# A nanobody against an alphaproteobacterial acyltransferase

The target is an acyltransferase from Alphaproteobacteria.

Target sequence: MRGKLLFFLGAFANGSGSKIVFGRGLRMINSKALKLGERVNFGVMARLECYGQNDAPETLISIGSGTSFGDYCHIGSTTGVKIGRNVLGGSNILIVDHNHGSPSSDLKNKISLEPRNRPLSSKGPITINDNVWIGDNCVILSGVEIGEGAIIAANSVVTSDVAPFELFIKR

Starting nanobody, numbered sequentially rather than by an antibody scheme: QVQLQESGGGLVQPGGSLRLSCAASGDVSSIEVMGWYRQSPGKQRELVATIVRARGTNHVYSVKGRFTISRENAKNAWYLQMNSLKPEDTGVYYCHALDKGNEQSWGQGTQVTVSS

This is the structural model for those sequences.
Amino acid sequence: MRGKLLFFLGAFANGSGSKIVFGRGLRMINSKALKLGERVNFGVMARLECYGQNDAPETLISIGSGTSFGDYCHIGSTTGVKIGRNVLGGSNILIVDHNHGSPSSDLKNKISLEPRNRPLSSKGPITINDNVWIGDNCVILSGVEIGEGAIIAANSVVTSDVAPFELFIKR
Amino acid sequence: QVQLQESGGGLVQPGGSLRLSCAASGDVSSIEVMGWYRQSPGKQRELVATIVRARGTNHVYSVKGRFTISRENAKNAWYLQMNSLKPEDTGVYYCHALDKGNEQSWGQGTQVTVSS
């Protein structure tokens, strides 16, 4: 696992302009693959983790200006996570473009191969376009594009594309 | 359960204004998303504007700059101010709510007609 852990102060002056704010407990991996716009905010215990891969793009997480997330949000990227401008996220959101192998193979070989030792896999990068709202406790999985202005209702698991301005409710 | 009732629709000339009202009743404390949609004949219902409650604050989004959604904090109501109306704004306007359990509520709709 490569990367640097960077910690930011949780308190800021109320200046306008380019400030980036994280609450306490920020965890970053490979921060040089992370691009943040102006006025990006995260709450406490954020995790922004770029997992280097052989063919990964130079930027693995990009977050556009004005985008804000609440507490305990986790973004993990192996192929790319692009988040647009003015995205509003709640708390406890997971955005990951990868996993550790097939769950069904785990049931048969649980003792012989622990999940953390399995190779990462991905259905492709994640794109979250401008002005999207993501409710609390949502999960956004690999290969998903979420259209501009879409609303992702709380407690949703997004496994397929969402049209612009669509209200997505997991059913 | 949330029940919604629209009012304020009607006939207006191009360039005019209308203010739609949505009154909510029932379990209104559970509402997280408040919105307005519209539907022209033969078309799908489309988003016009929303208010999203996140982290104790309201966040407003409107698809068109001529339309403004607002909420009265003391009332269980939200509004759509429509200015500089054009004939293509003609349609049935629906208020919409999404609660914490992800249940949607819709009003019955109010007709807005923009013609000379």

All structures and effects on binding described here come from computational prediction, not from experiment.

## Around the target's Trp133

The first mutant combines V33L in CDR1 with T57I in CDR2, and predicted affinity rises. The binder's Val33 rests against the target's Trp133; leucine, one carbon longer, keeps that contact and also reaches the target's Ile151. Position 57 has no lasting contact as either threonine or isoleucine. Fuller coverage of a hydrophobic patch is the likelier explanation, though the substitutions are not tested separately. Both enter the working design.

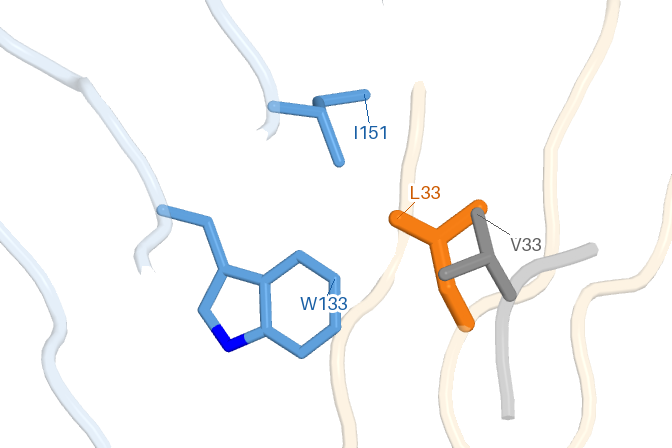
V33L beside the target's Trp133 and Ile151, with the old side chain gray, the new one orange and target residues blue. The close-ups each come from a single predicted structure, whose polar contacts are dashed; only those that persist from model to model count as bonds in the text.

With E32F in CDR1 and Q104L in CDR3, the mutant ranks far worse and is set aside. In the working design, Glu32 lies against the target's Trp133 and Gln104 against its Leu167. Nonpolar replacements might seem suited to such partners, but the model cannot place this mutant reliably, so neither has new contacts to interpret.

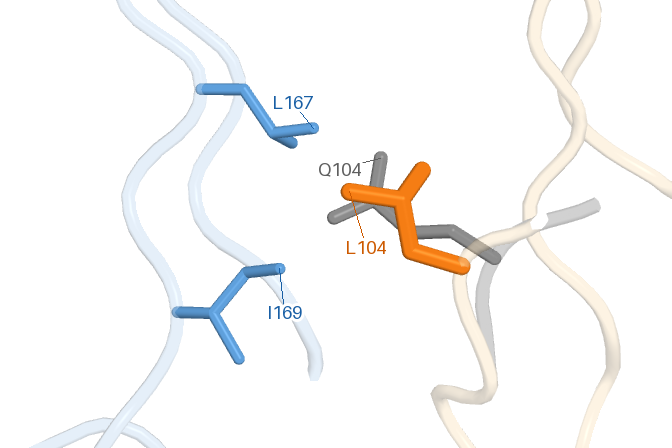
Q104L with the target's Leu167 and Ile169.

The predicted effect of A54S in CDR2 plus L98Y in CDR3 is strongly negative. Ala54 contacts the target's Leu88, while Leu98 only grazes its Ala153, Leu167 and Ile169. Each substitution adds a hydroxyl near nonpolar surface, and tyrosine adds bulk too. Either could be costly, but the mutant's position on the target is too uncertain to tell. Neither is kept.

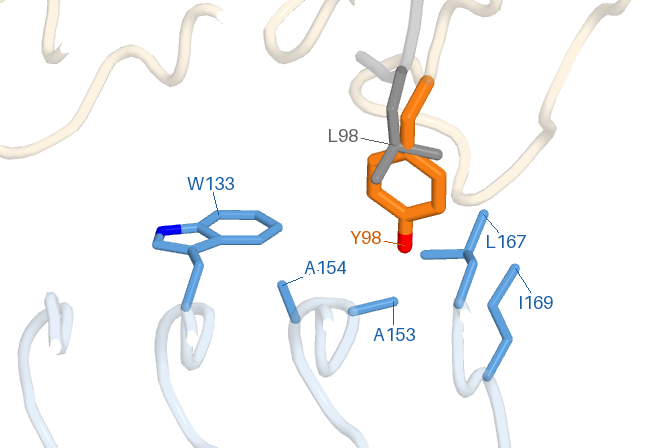
L98Y among the target's Trp133, Ala153, Ala154, Leu167 and Ile169.

A mutant carrying E32N in CDR1, V52I in CDR2 and G101S in CDR3 is superior by the score. Asn32 gives up the glutamate's contact with the target's Trp133, Ile52 leans on that ring just as valine does, and position 101 stays uninvolved. Isoleucine's extra carbon may cover the indole better, but the contacts do not explain the gain. All three substitutions join the working design.

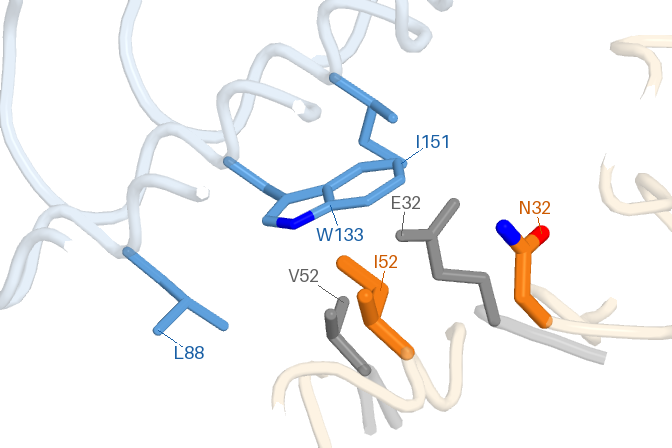
V52I and E32N near the target's Leu88, Trp133 and Ile151.

Reversing one of these with N32E, alongside R53I and A54E in CDR2, leaves predicted affinity about level. Glu32 returns to the target's Trp133, and position 53 remains disengaged. Whereas Ala54 now merely brushes the target's Leu88 and Trp133, Glu54 presses against Leu88 and Gly90 and hydrogen-bonds to Trp133. However, it also brings its negative charge near the target's Asp136, and the binder's framework Tyr61 loses contact with the target's Gly149. Gains and costs may cancel. The working design is unchanged.

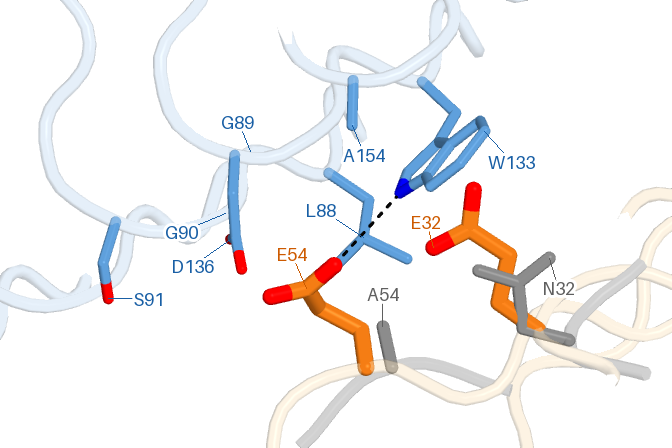
A54E and N32E with target residues including Leu88, Gly90, Trp133 and Asp136.

## Polar contacts in CDR2 and CDR3, and their nonpolar neighbours

Predicted affinity falls sharply with R55H in CDR2 and Q104W in CDR3. Arg55 hydrogen-bonds to the target's Ser68 and to the backbone of Phe69, and lies over Gly70. Gln104 sits against the target's Leu167 and Ile169. Histidine lacks arginine's reach, and tryptophan is far bulkier than glutamine, so either might disturb its site. No dependable complex emerges, and the pair is dropped.

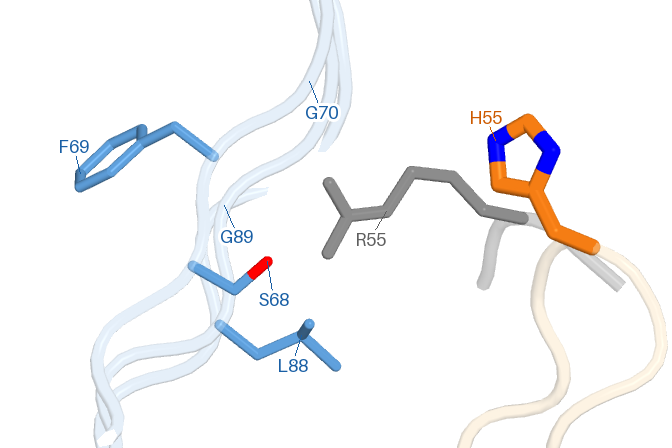
R55H laid onto the earlier design's pose, with the target's Ser68, Phe69, Gly70, Leu88 and Gly89.

The combination of L33M, R55L and H59S, the last also in CDR2, ranks worse. Leu55 cannot form the arginine's hydrogen bonds and settles against the target's Leu88 instead. Met33 keeps the target's Ile151 but trades Trp133 for Leu167, while Ser59 touches Trp133 where histidine touches Leu88. Elsewhere, the binder's Ile52 gains Ile151 and its Tyr61 loses Gly149. The new nonpolar contacts apparently fail to repay what is lost, and none of the substitutions is retained.

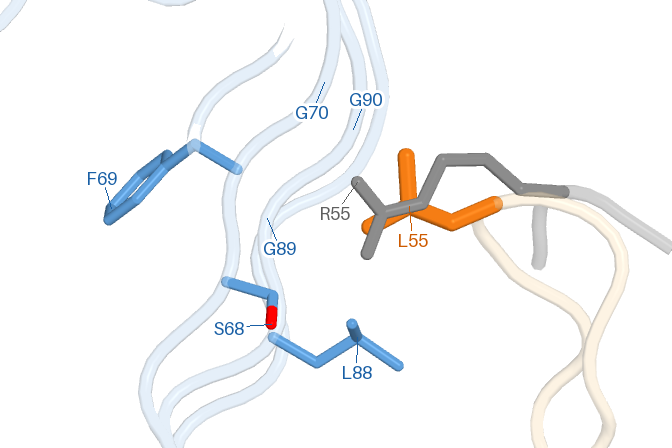
R55L with the target's Ser68, Phe69, Gly70, Leu88, Gly89 and Gly90.

Pairing L33T with N102K in CDR3 gives a mutant that is far inferior by the score. Leu33 spans the target's Trp133 and Ile151, a patch that the shorter, more polar threonine would probably cover poorly. Asn102 hydrogen-bonds to the backbone of the target's Ala154 and rests on Ile169; lysine puts a charge much farther out. These remain inferences, because the mutant finds no well-defined placement. It is discarded.

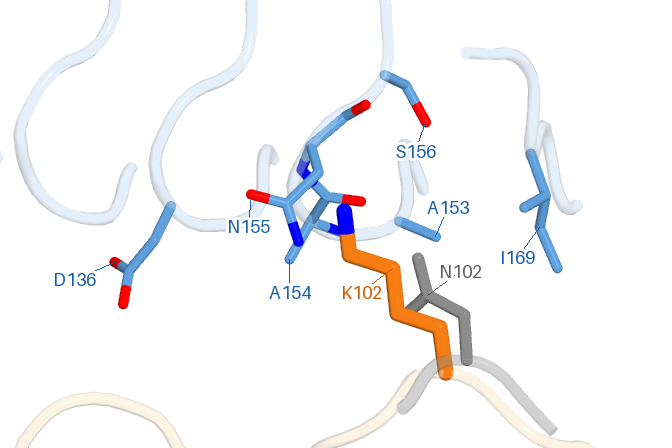
N102K laid onto the earlier design's pose, near target residues including Ala153, Ala154 and Ile169.

For T50W in CDR2 together with Q104M, the predicted effect is large and negative. Thr50 only skims the target's Ile151, whereas tryptophan contacts both Ile151 and Trp133. Met104 holds on to the target's Ile169 but lets go of Leu167, and the binder's Tyr61 parts from Gly149. The large ring may gain its contacts at the expense of the surrounding fit, although the methionine could equally be responsible. The working design stays.

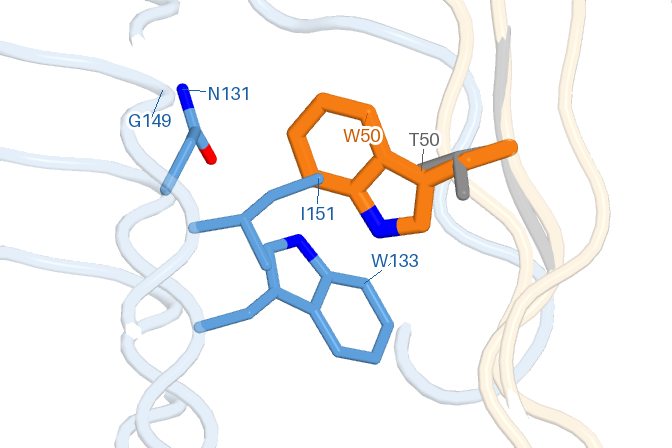
T50W, with the old binder laid onto the new pose, beside the target's Asn131, Trp133, Gly149 and Ile151.

R55F with N102S ranks far worse. Phe55 covers the target's Gly70 and Leu88, but its ring cannot replace the hydrogen bonds to Ser68 and Phe69. Ser102 preserves the bond to the target's Ala154 backbone and adds one through its own backbone to the target's Arg171, yet no longer touches Ile169. Each replacement thus does only part of the original job, a plausible reason for the decline. Both are left behind.

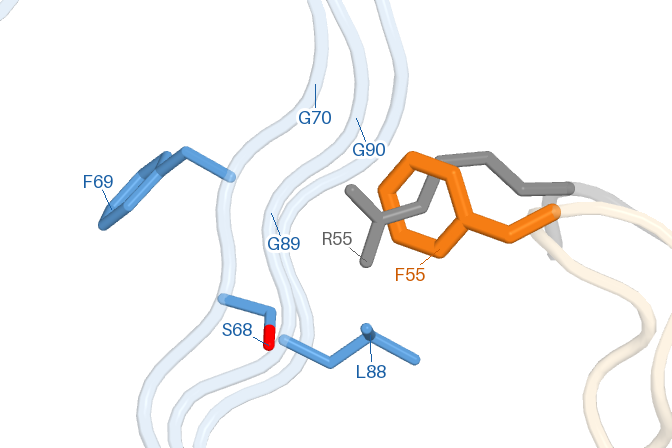
R55F against the target's loop residues Ser68 to Gly70 and Leu88 to Gly90.

## CDR3 near the target's Ala154 and Ile169, with partners in CDR2

When the reversion I52V accompanies H96N and N102D in CDR3, predicted affinity falls steeply. Valine trims the side chain lying on the target's Trp133, and asparagine replaces a histidine in marginal contact with Leu167. Aspartate has the shape of Asn102 but cannot donate a side-chain hydrogen bond, which would matter if the partner on the target's Ala154 is its carbonyl. The binding mode is unresolved, leaving that idea unconfirmed, and the mutant is not pursued.

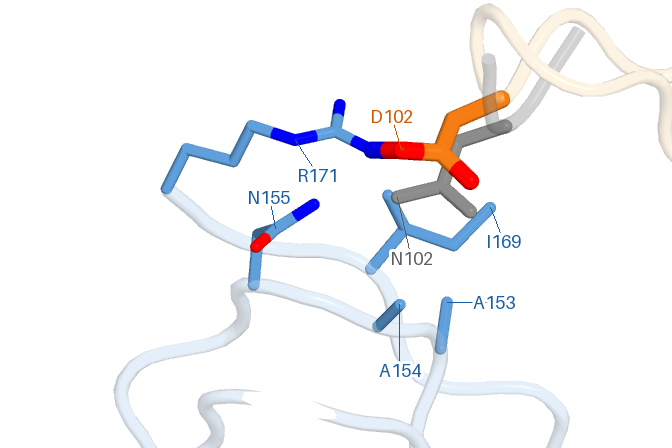
N102D near the target's Ala153, Ala154, Asn155, Ile169 and Arg171.

A54V, R55T and L98Y together are much inferior by the score. Threonine is probably too short to reproduce Arg55's bonds to the target's Ser68 and Phe69. Valine and tyrosine enlarge residues that make only glancing contact, near the target's Leu88 and Leu167 respectively. Without a trustworthy model of the complex, the loss cannot be apportioned. Nothing is carried forward.

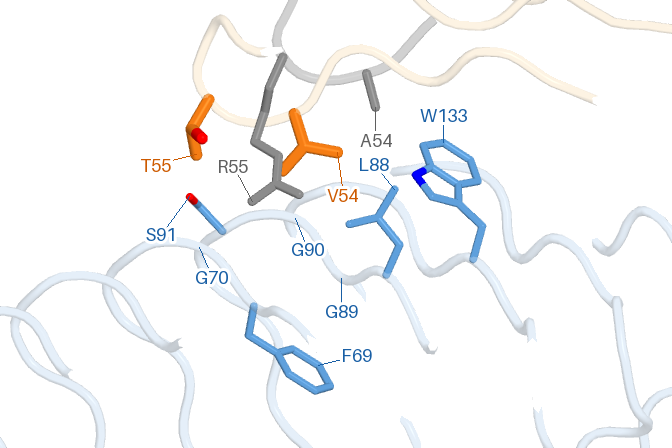
R55T and A54V with target residues including Phe69, Gly70, Leu88 and Trp133.

The mutant bearing T50S, A54P and N102H also ranks far worse. Serine removes a methyl group near the target's Ile151, proline restricts the CDR2 backbone near Leu88 and Trp133, and histidine puts a ring where a compact amide meets Ala154. Any of these could matter, as the predicted docking is unreliable. The working design remains in place.

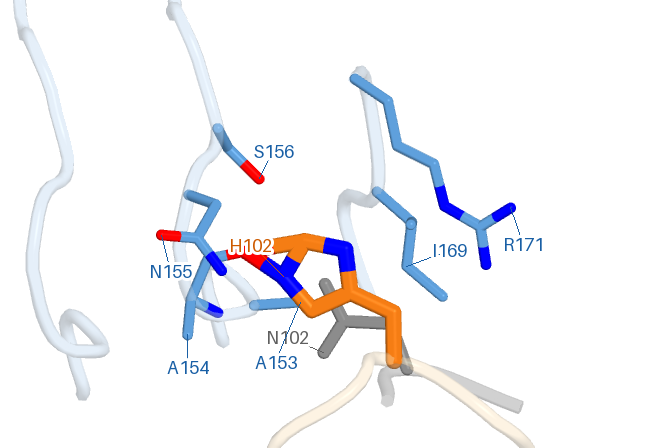
N102H with target residues including Ala153, Ala154 and Ile169.

H59L, N102M and Q104L make three polar positions hydrophobic, and the predicted effect is heavily negative. The original residues all touch aliphatic side chains on the target: His59 meets Leu88, Asn102 meets Ile169, and Gln104 meets Leu167 and Ile169. Methionine, however, cannot supply Asn102's side-chain hydrogen bonding. The model settles on no clear arrangement, suggesting that matching hydrophobicity is not enough here. The set is rejected.

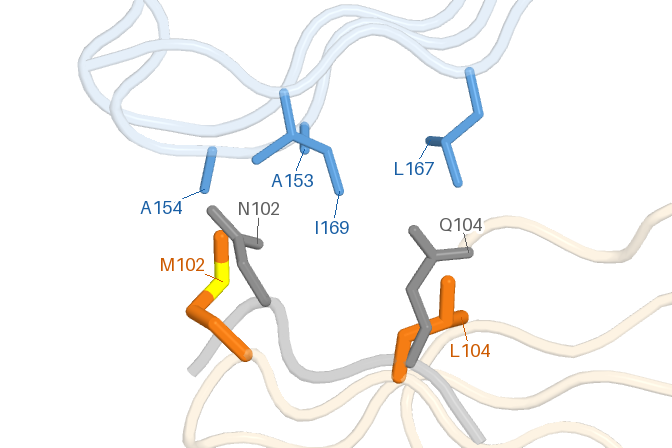
N102M and Q104L laid onto the earlier design's pose, with the target's Ala153, Ala154, Leu167 and Ile169.

## CDR2 and the target's loops

A large fall in predicted affinity follows T50S, A54G and R55N. Ser50 lightly touches the target's Trp133 as well as Ile151, but neither Gly54 nor Asn55 holds any lasting contact. The nanobody shifts: its Leu33 gains the target's Leu167, while framework residues Tyr61 and Val63 lose the target's Asn131 and Phe165 respectively. Losing the arginine's hydrogen bonds may be what lets it slide. This mutant is not adopted.

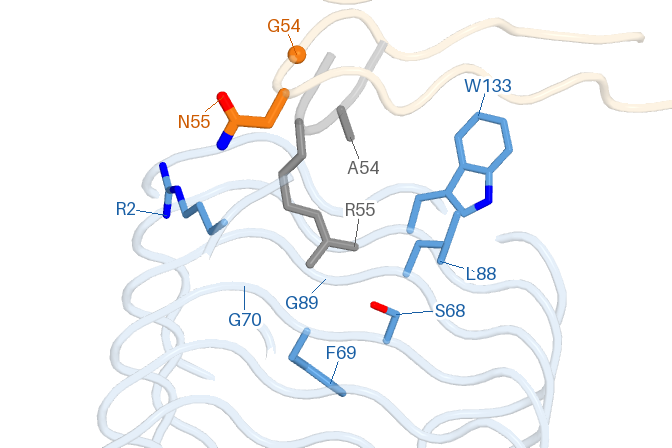
R55N and A54G with target residues including Ser68, Phe69, Gly70, Leu88 and Trp133.

R55N combined instead with H96I and L98I is far inferior by the score. The isoleucines introduce β-branching at two CDR3 positions that sit loosely by the target's Leu167. Asparagine can hydrogen-bond, but presumably cannot reach the target's Ser68 and Phe69 as arginine does. The structure is too uncertain to check this, and the working design stands.

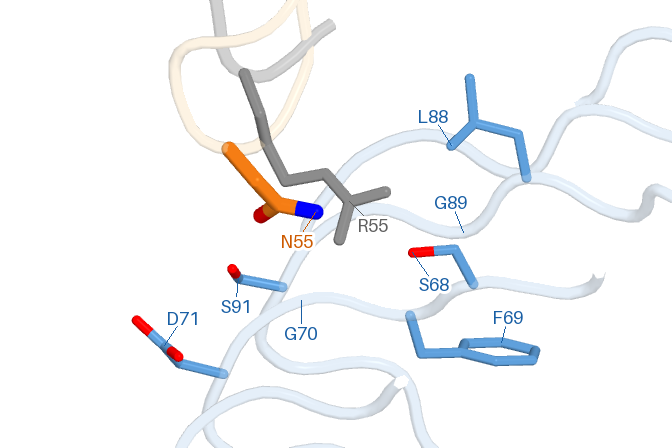
R55N with target residues including Ser68, Phe69, Gly70 and Asp71.

With L33F, R55K and N102K, the design ranks far worse. Phenylalanine is larger and stiffer than the leucine on the target's Trp133 and Ile151. Lys55 retains the positive charge but lacks the flat guanidinium group that suits bonding to the target's Ser68 and Phe69, and Lys102 again replaces the amide at Ala154. No credible bound position is found, so the cause stays open. All three are dropped.

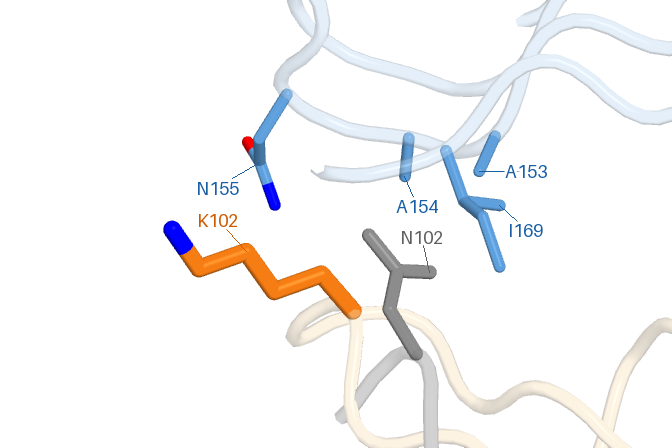
N102K beside the target's Ala153, Ala154, Asn155 and Ile169.

R53I, A54G and N58M, all in CDR2, have a positive predicted effect. Asn58 has no stable partner, but methionine's flexible, nonpolar chain lies across the target's Leu88, Asn131 and Trp133. Ile53 stays clear of the target, and Gly54 gives up alanine's faint contacts. The surroundings adjust: the binder's Ile52 gains the target's Ile151, Arg55 adds packing against Phe69, and Val60 reaches Gly149. In exchange, Leu33 leaves Trp133, His59 leaves Leu88 and Tyr61 leaves Asn131. Met58 is the most evident source of the gain, perhaps helped by glycine's flexibility, but no mutant isolates it. All three are kept.

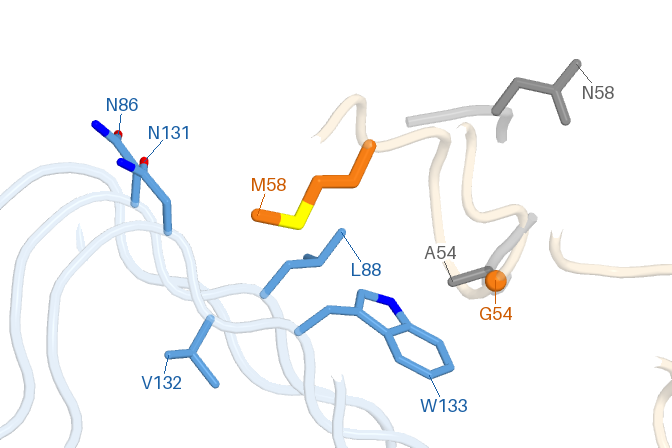
N58M and A54G, with the old binder laid onto the new pose, near the target's Asn86, Leu88, Asn131, Val132 and Trp133.

## The interface as a whole

That mutant is the best design overall. It carries E32N, V33L, V52I, R53I, A54G, T57I, N58M and G101S, ranks far better than the starting nanobody, and has a confidently modelled interface.

Final sequence: QVQLQESGGGLVQPGGSLRLSCAASGDVSSINLMGWYRQSPGKQRELVATIIIGRGIMHVYSVKGRFTISRENAKNAWYLQMNSLKPEDTGVYYCHALDKSNEQSWGQGTQVTVSS

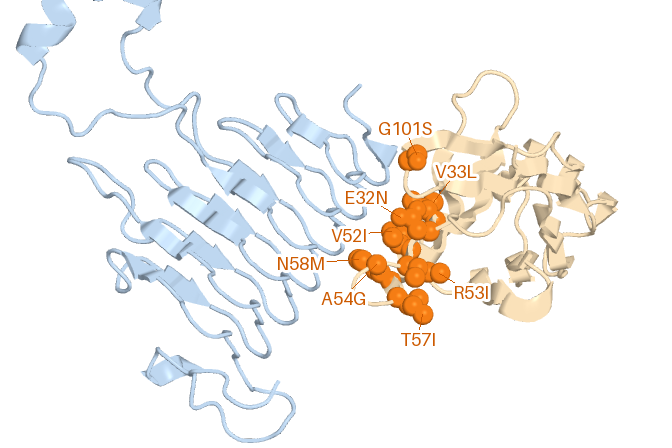
The whole final complex, with the target pale blue, the binder pale orange and side chains that differ from the start as orange spheres.

The predictions favor medium-sized, nonpolar side chains over the target's hydrophobic centre: Leu33 on Ile151, Ile52 on Trp133 and Ile151, and Met58 across Leu88, Asn131 and Trp133. The binder's framework extends this surface, with Leu47, Val60 and Ser62 against the target's Phe165, and Val60 also against Gly149.

They also favor keeping particular polar residues. In the final model, the binder's Arg55 hydrogen-bonds to the target's Ser68 and Gly89 backbone while lying over Phe69, Gly70 and Gly90. Its Asn102 bonds to the Ala154 backbone and, like Gln104, rests on Ile169. Every mutant that replaces one of these three ranks lower, although each also carries other substitutions.

Binder positions 53, 57 and 101 make no lasting contact and appear more permissive. On the same combined evidence, the predictions argue against aromatic rings at positions 33, 50 and 98, and against exchanging Arg55, Asn102 or Gln104, whether for a more hydrophobic residue or for a close chemical relative.